# Substitutions in an antibody Fv against bacterial GrpE

Target, bacterial GrpE protein: MLEIINQVFSIQLKSNKDNLTLFNRNIDRINHEFEALGFHIINPIGQTYRNEMTDVEANITGDFNEQMKIVKVLKPIVYQKRNDENTLVQKGIIIVE

Starting Fv, numbered sequentially along each chain: VH: EVQLVQSGAEVKKPGESLKISCKGSGYSFQKFSIGWVRQMPGKGLEWMGIIYPKESEVRYSPSFQGQVTISADKSITTAYLQWSSLKASDTAMYYCARAFGPYYPPLLALWGQGTLVTVSS VL: DIVMTQTPLSSPVTLGQPASISCRSSQSLLSSEGYTDLSWLQQRPGQPPRLLIYEADVRDSGVPDRFSGSGAGTDFTLKISRVEAEDVGVYYCMQSLQLPITFGGGTKVEIK

All structures and binding effects described here were predicted by computation, and none was measured.

## 1. Heavy Val58Thr + Pro102Gly

Heavy Val58, in CDR-H2, had no steady contact with the target, while heavy Pro102, in CDR-H3, rested against target Asp28. After the two substitutions, predicted affinity was far lower, so the starting design remained the current lead.

The mutant could not be placed reliably on the target. Trading rigid proline for flexible glycine may have loosened CDR-H3, although the pair did not separate the two effects.

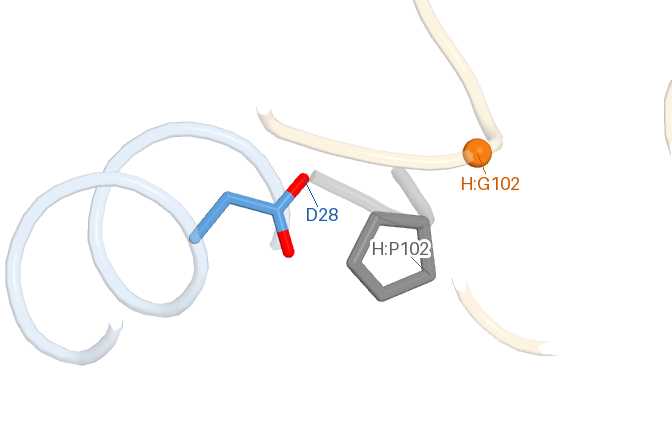
Heavy Pro102Gly beside target Asp28, with the old side chain in gray, the new one in orange and target residues in blue. Each close-up shows one of several predicted models, with close polar atoms joined by dashes; the text follows the consensus of the predictions, so the two can differ.

## 2. Heavy Pro105Ser

Heavy Pro105, in CDR-H3, lay against target Arg25. As I read the prediction, serine here was a large loss for binding, and it was dropped.

No dependable bound structure emerged. Serine lacks both proline's nonpolar ring and its restraint on the backbone, and either could have mattered.

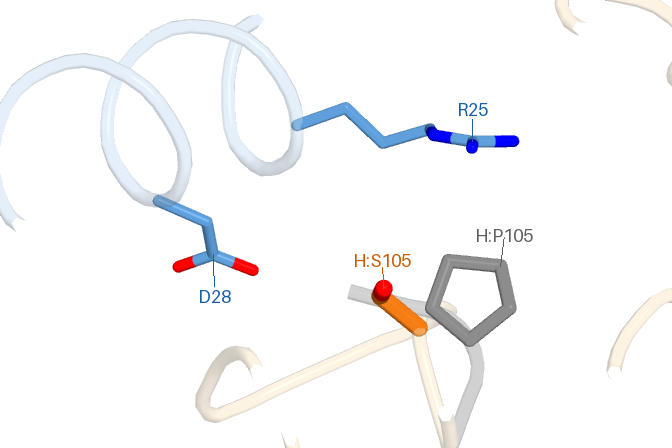
Heavy Pro105Ser with target Arg25 and Asp28.

## 3. Heavy Tyr104Ser

Heavy Tyr104, in CDR-H3, touched target Arg25, Asp28 and Arg29, and its backbone hydrogen-bonded to Asp28. Essentially no effect on affinity was expected from serine, and the current lead stayed.

Serine lost contact with both arginines but kept the packing and backbone bond to Asp28, adding another hydrogen bond to that residue. The new bond may have offset the missing ring.

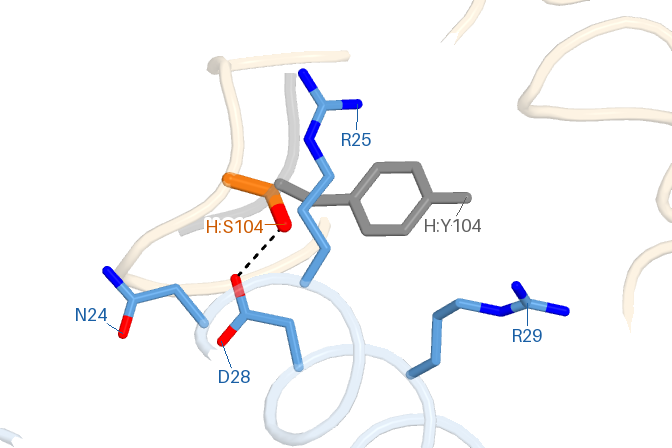
Heavy Tyr104Ser among target Asn24, Arg25, Asp28 and Arg29.

## 4. Heavy Pro102Ala

Heavy Pro102, which leaned on target Asp28, was now changed alone. Modelled binding to the target was sharply reduced, so proline was retained.

The mutant's position on the target was uncertain. Alanine is also small and nonpolar, which suggested that the ring's hold on loop shape was what counted.

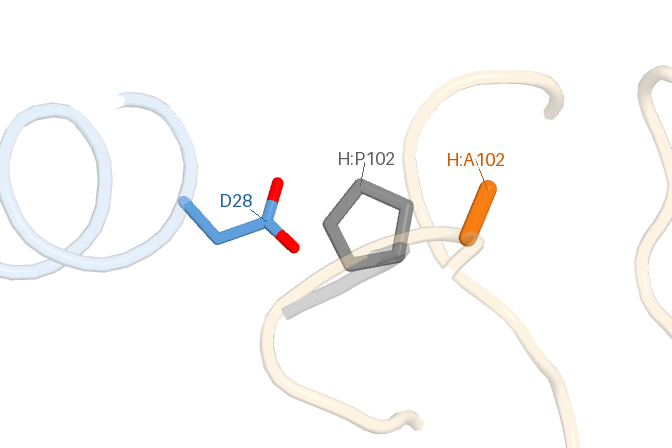
Heavy Pro102Ala next to target Asp28.

## 5. Light Tyr35Phe

Light Tyr35, in CDR-L1, packed against target Arg25. After the change to phenylalanine, predicted affinity was about the same, and the current lead kept its tyrosine.

Phenylalanine met the same arginine. An aromatic face suits arginine's flat, charged end, and the hydroxyl apparently added little.

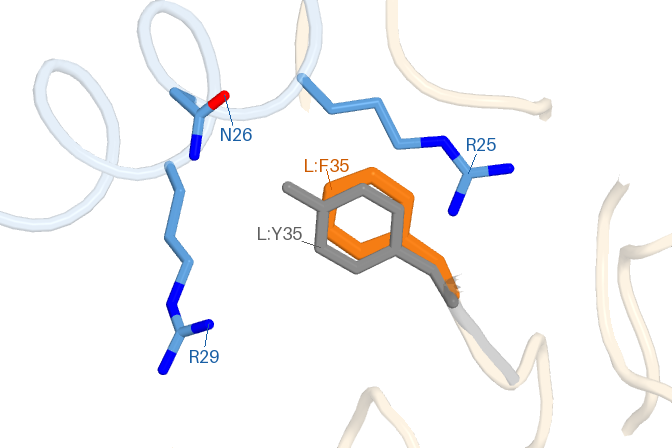
Light Tyr35Phe with target Arg25, Asn26 and Arg29.

## 6. Heavy Pro105Ala + light Asp37Glu

Both original residues engaged target Arg25, heavy Pro105 by packing and light Asp37, in CDR-L1, through a salt bridge. To my eye, the pair was a predicted loss for binding, and it was set aside.

The modelled complex was too uncertain to show new contacts. A looser loop or a longer acid could each have disturbed the fit around the arginine.

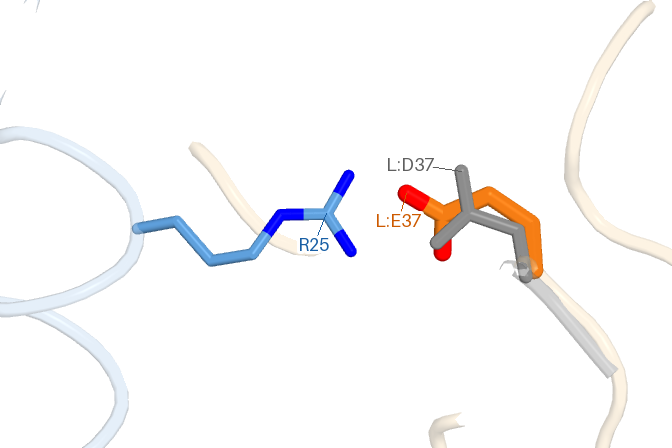
Light Asp37Glu near target Arg25, with the mutant laid onto the earlier design's pose.

## 7. Light Asp37Glu

This mutant changed only light Asp37, the salt-bridge partner of target Arg25. The computed effect on affinity was detrimental, so aspartate stayed.

Again there was no trustworthy placement. Glutamate keeps the charge but adds a methylene group, so the site probably depended on the acid's reach as well as its charge.

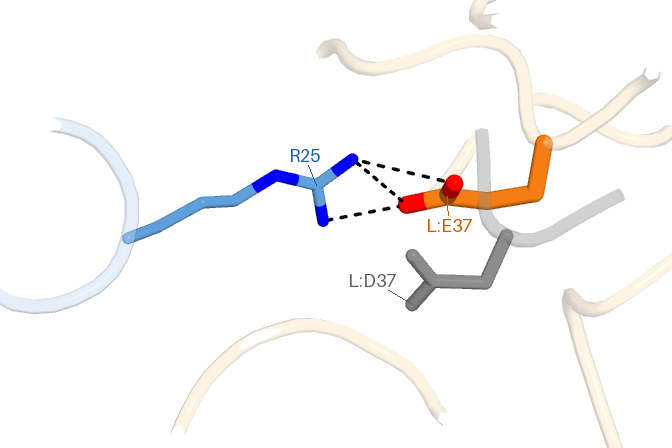
Light Asp37Glu beside target Arg25.

## 8. Heavy Tyr103Lys + light Tyr35Lys

Heavy Tyr103, in CDR-H3, hydrogen-bonded to target Gln12 and Asn16, packed against Gln12, Asn24 and Asp28, and bonded to Asp28 through its backbone. Light Tyr35 lay on target Arg25. With lysine at both positions, predicted binding was greatly reduced, and neither was kept.

No convincing complex was obtained. Two rings were gone and two positive charges had arrived near an arginine-bearing helix, so lost packing and repulsion were both plausible.

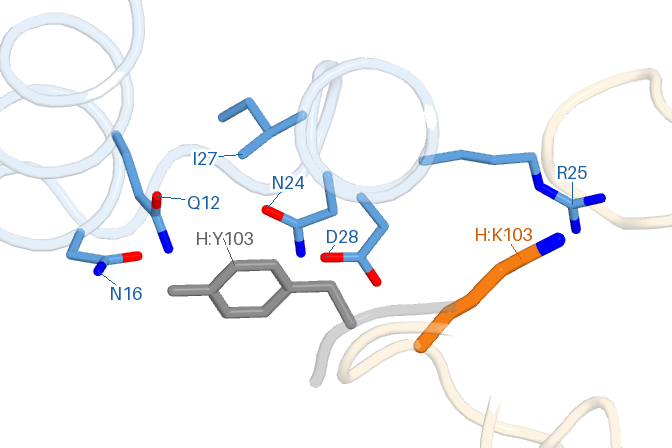
Heavy Tyr103Lys, with the mutant laid onto the earlier design's pose, among target Gln12, Asn16, Asn24, Arg25, Ile27 and Asp28.

## 9. Heavy Lys31Phe

Heavy Lys31, in CDR-H1, only grazed target Asn43. After the change to phenylalanine, predicted affinity was higher, and this mutant became the current lead.

The ring packed against Asn43 and Ile45 in a target loop. Heavy Ser28 and Gln30 gained hydrogen bonds to the backbones of those two residues, respectively, and heavy Val2 reached target His40. A nonpolar ring likely suited the isoleucine better than a charged lysine had, letting CDR-H1 settle against the loop.

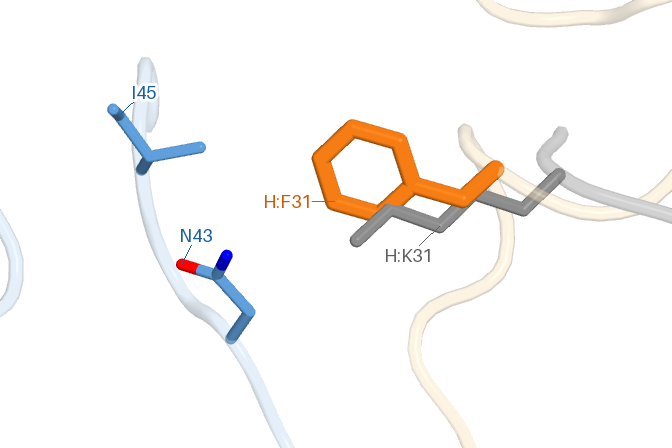
Heavy Lys31Phe with target Asn43 and Ile45.

## 10. Heavy Pro102Tyr

In the current lead, heavy Pro102 just brushed target Gln12 and Asp28. The way I saw it, tyrosine was a loss for modelled binding, and it was not carried forward.

Its backbone hydrogen-bonded to target Asp28, and light Ser61 gained contact with target Ala36. However, heavy Val2 left target Glu35, heavy Phe100 left target Arg29, and heavy Tyr103 lost its hydrogen bond to target Gln12. These scattered losses fitted the idea that proline positioned the surrounding interface.

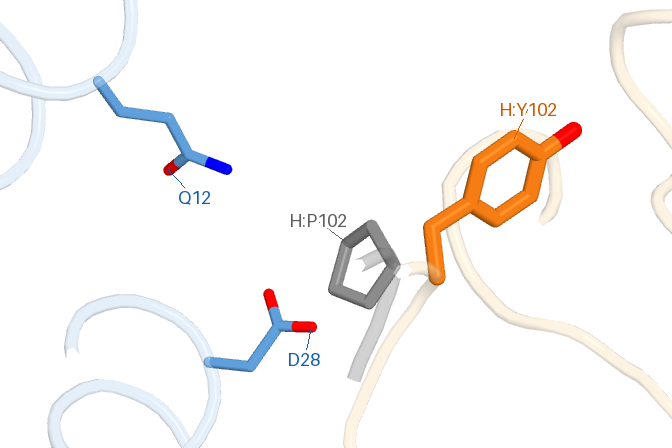
Heavy Pro102Tyr near target Gln12 and Asp28.

## 11. Heavy Gln30Asn + Pro105Ser

Heavy Gln30, in CDR-H1, hydrogen-bonded to the backbone of target Ile45, and heavy Pro105 sat against target Arg25. The expected effect on affinity was strongly detrimental, leaving the current lead in place.

The binding arrangement was unresolved. Pro105Ser had already been very costly alone, so nothing firm could be concluded about the shorter amide at heavy position 30.

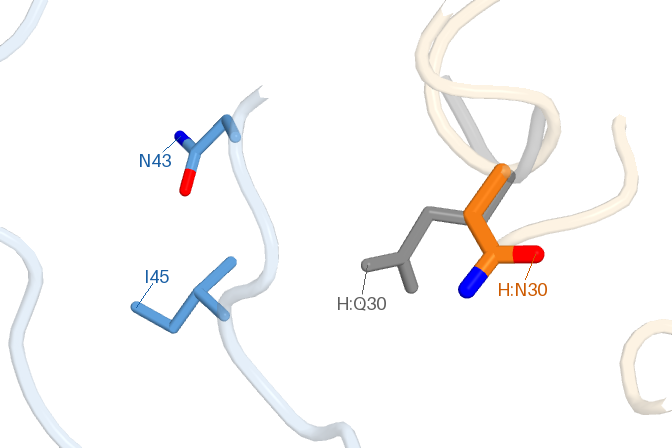
Heavy Gln30Asn beside target Asn43 and Ile45.

## 12. Light Tyr35Ser + Asp37Tyr

Light Tyr35 and Asp37 offered target Arg25 a ring and a negative charge, respectively. Binding after both substitutions was predicted to be much reduced, and the pair was discarded.

New contacts could not be assigned with confidence. The arginine had presumably lost two partners, and a bulky ring at light position 37 seemed unable to replace them.

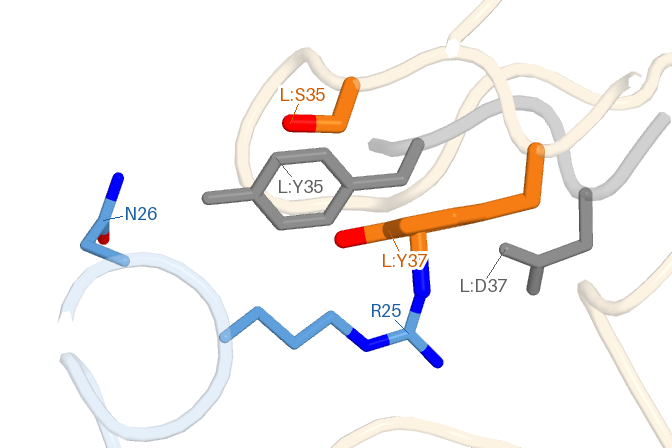
Light Tyr35Ser + Asp37Tyr with target Arg25 and Asn26.

## 13. Heavy Tyr103Ser

Heavy Tyr103 spanned target Gln12, Asn16, Asn24 and Asp28, hydrogen-bonding to all but Asn24. After the change to serine, computed affinity was far lower, so tyrosine remained.

The mutant found no well-defined position on the target. Serine has a hydroxyl too, but it was probably too short to reach the target's amides and too small to replace the ring's packing.

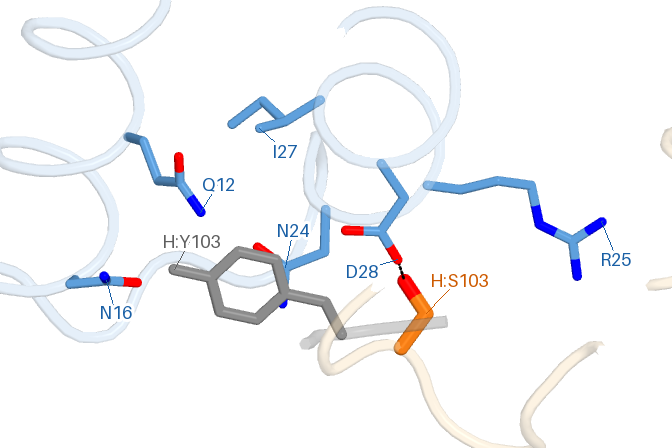
Heavy Tyr103Ser among target Gln12, Asn16, Asn24, Arg25, Ile27 and Asp28.

## 14. Heavy Tyr104Pro

Heavy Tyr104 still covered target Arg25, Asp28 and Arg29, with its backbone bonded to Asp28. In my reading, proline was a predicted loss for binding, and it was rejected.

Proline made no lasting target contact. Light Tyr54 also lost its packing against target Arg29, and light Glu55 its salt bridge to target Arg25. Unlike the tolerated serine, proline has no backbone NH to donate to Asp28, which may explain the difference.

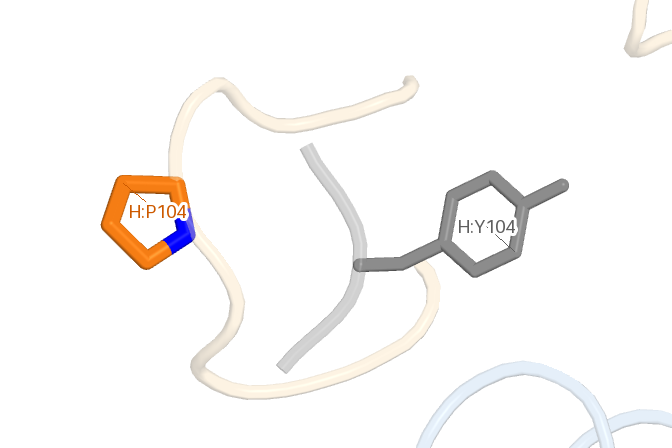
Heavy Tyr104Pro, with the old binder laid onto the new pose and no target residue close enough to draw.

## 15. Heavy Tyr104Met + light Tyr54Thr

Heavy Tyr104 and the framework residue light Tyr54 both touched target Arg29, the former also contacting Arg25 and Asp28. The predicted effect on affinity was beneficial, and both substitutions joined heavy Lys31Phe in the current lead.

Methionine kept the backbone bond to Asp28 and the packing against Arg25 and Asp28, but no longer touched Arg29. Threonine hydrogen-bonded to Arg29. That arginine may have preferred a small polar partner to two bulky rings, but neither substitution was tested alone, so the credit belonged to the pair.

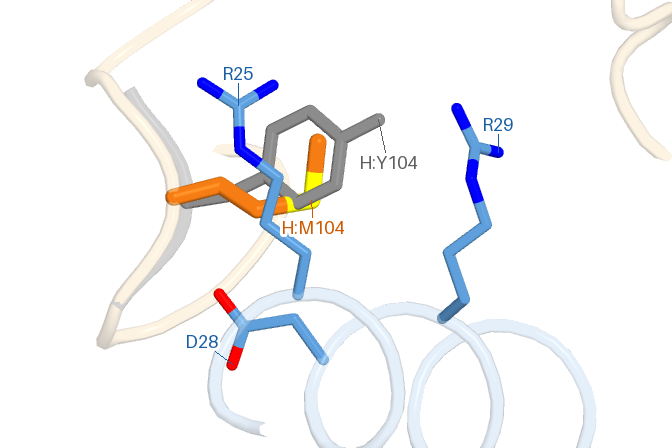
Heavy Tyr104Met with target Arg25, Asp28 and Arg29.

## 16. Heavy Pro106Phe

Heavy Pro106, in CDR-H3, had no consistent contact with the target. With phenylalanine there, modelled binding improved, and the mutant became the current lead.

Phenylalanine made no consistent contact either. Heavy Tyr103 lost its packing against target Asn16, while target Arg25 lost its packing with heavy Pro105 and its salt bridge to light Glu55. The contacts did not explain the gain.

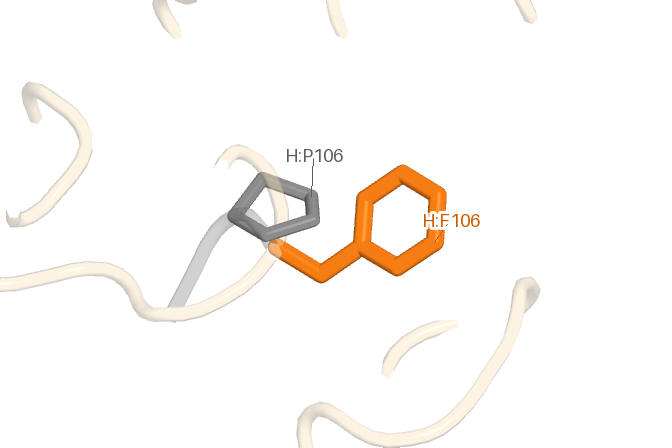
Heavy Pro106Phe, with no target residue near enough to draw.

## The resulting design and the target's preferences

The best design carried heavy Lys31Phe + Tyr104Met + Pro106Phe and light Tyr54Thr, and it was predicted to bind far better than the start.

Its sequence: VH: EVQLVQSGAEVKKPGESLKISCKGSGYSFQFFSIGWVRQMPGKGLEWMGIIYPKESEVRYSPSFQGQVTISADKSITTAYLQWSSLKASDTAMYYCARAFGPYMPFLLALWGQGTLVTVSS VL: DIVMTQTPLSSPVTLGQPASISCRSSQSLLSSEGYTDLSWLQQRPGQPPRLLITEADVRDSGVPDRFSGSGAGTDFTLKISRVEAEDVGVYYCMQSLQLPITFGGGTKVEIK

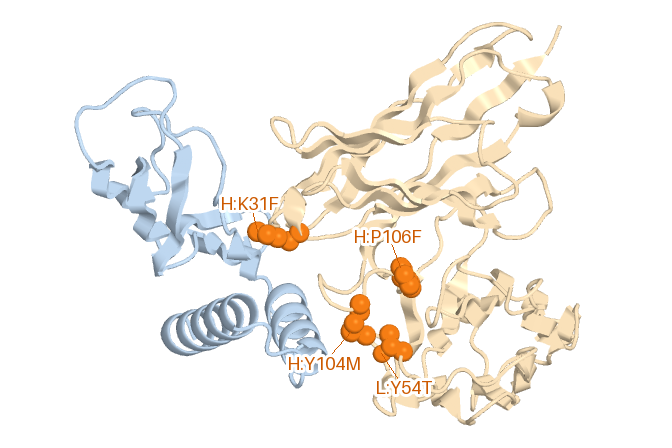
The whole final complex, with the target in pale blue, the binder in pale orange and the side chains that differ from the start as orange spheres.

The predictions favored a binder centered on the target's helical Arg25, Asp28 and Arg29. Arg25 was best served by a short acid at light 37 and an aromatic ring at light 35, alongside a salt bridge from light Glu33. Asp28 took backbone hydrogen bonds from heavy 103 and 104. Tyrosine was favored at 103, where it also reached target Gln12 and Asn16, whereas 104 accepted tyrosine, serine or, together with light Thr54, methionine. Arg29 was held by light Thr54, light Glu55 and heavy Phe100.

Farther out, the models favored phenylalanine at heavy 31, against target Asn43 and Ile45. They also retained salt bridges from heavy Arg98 to target Glu35 and from heavy Glu1 to target Lys81, though these were never varied. Within CDR-H3, they preferred proline at heavy 102 and 105 and, for unclear reasons, phenylalanine at 106.

The changes to avoid, by these predictions, were replacing either of those prolines, putting proline at heavy 104, shrinking heavy Tyr103, lengthening light Asp37, and exchanging the rings at heavy 103 and light 35 together for lysines.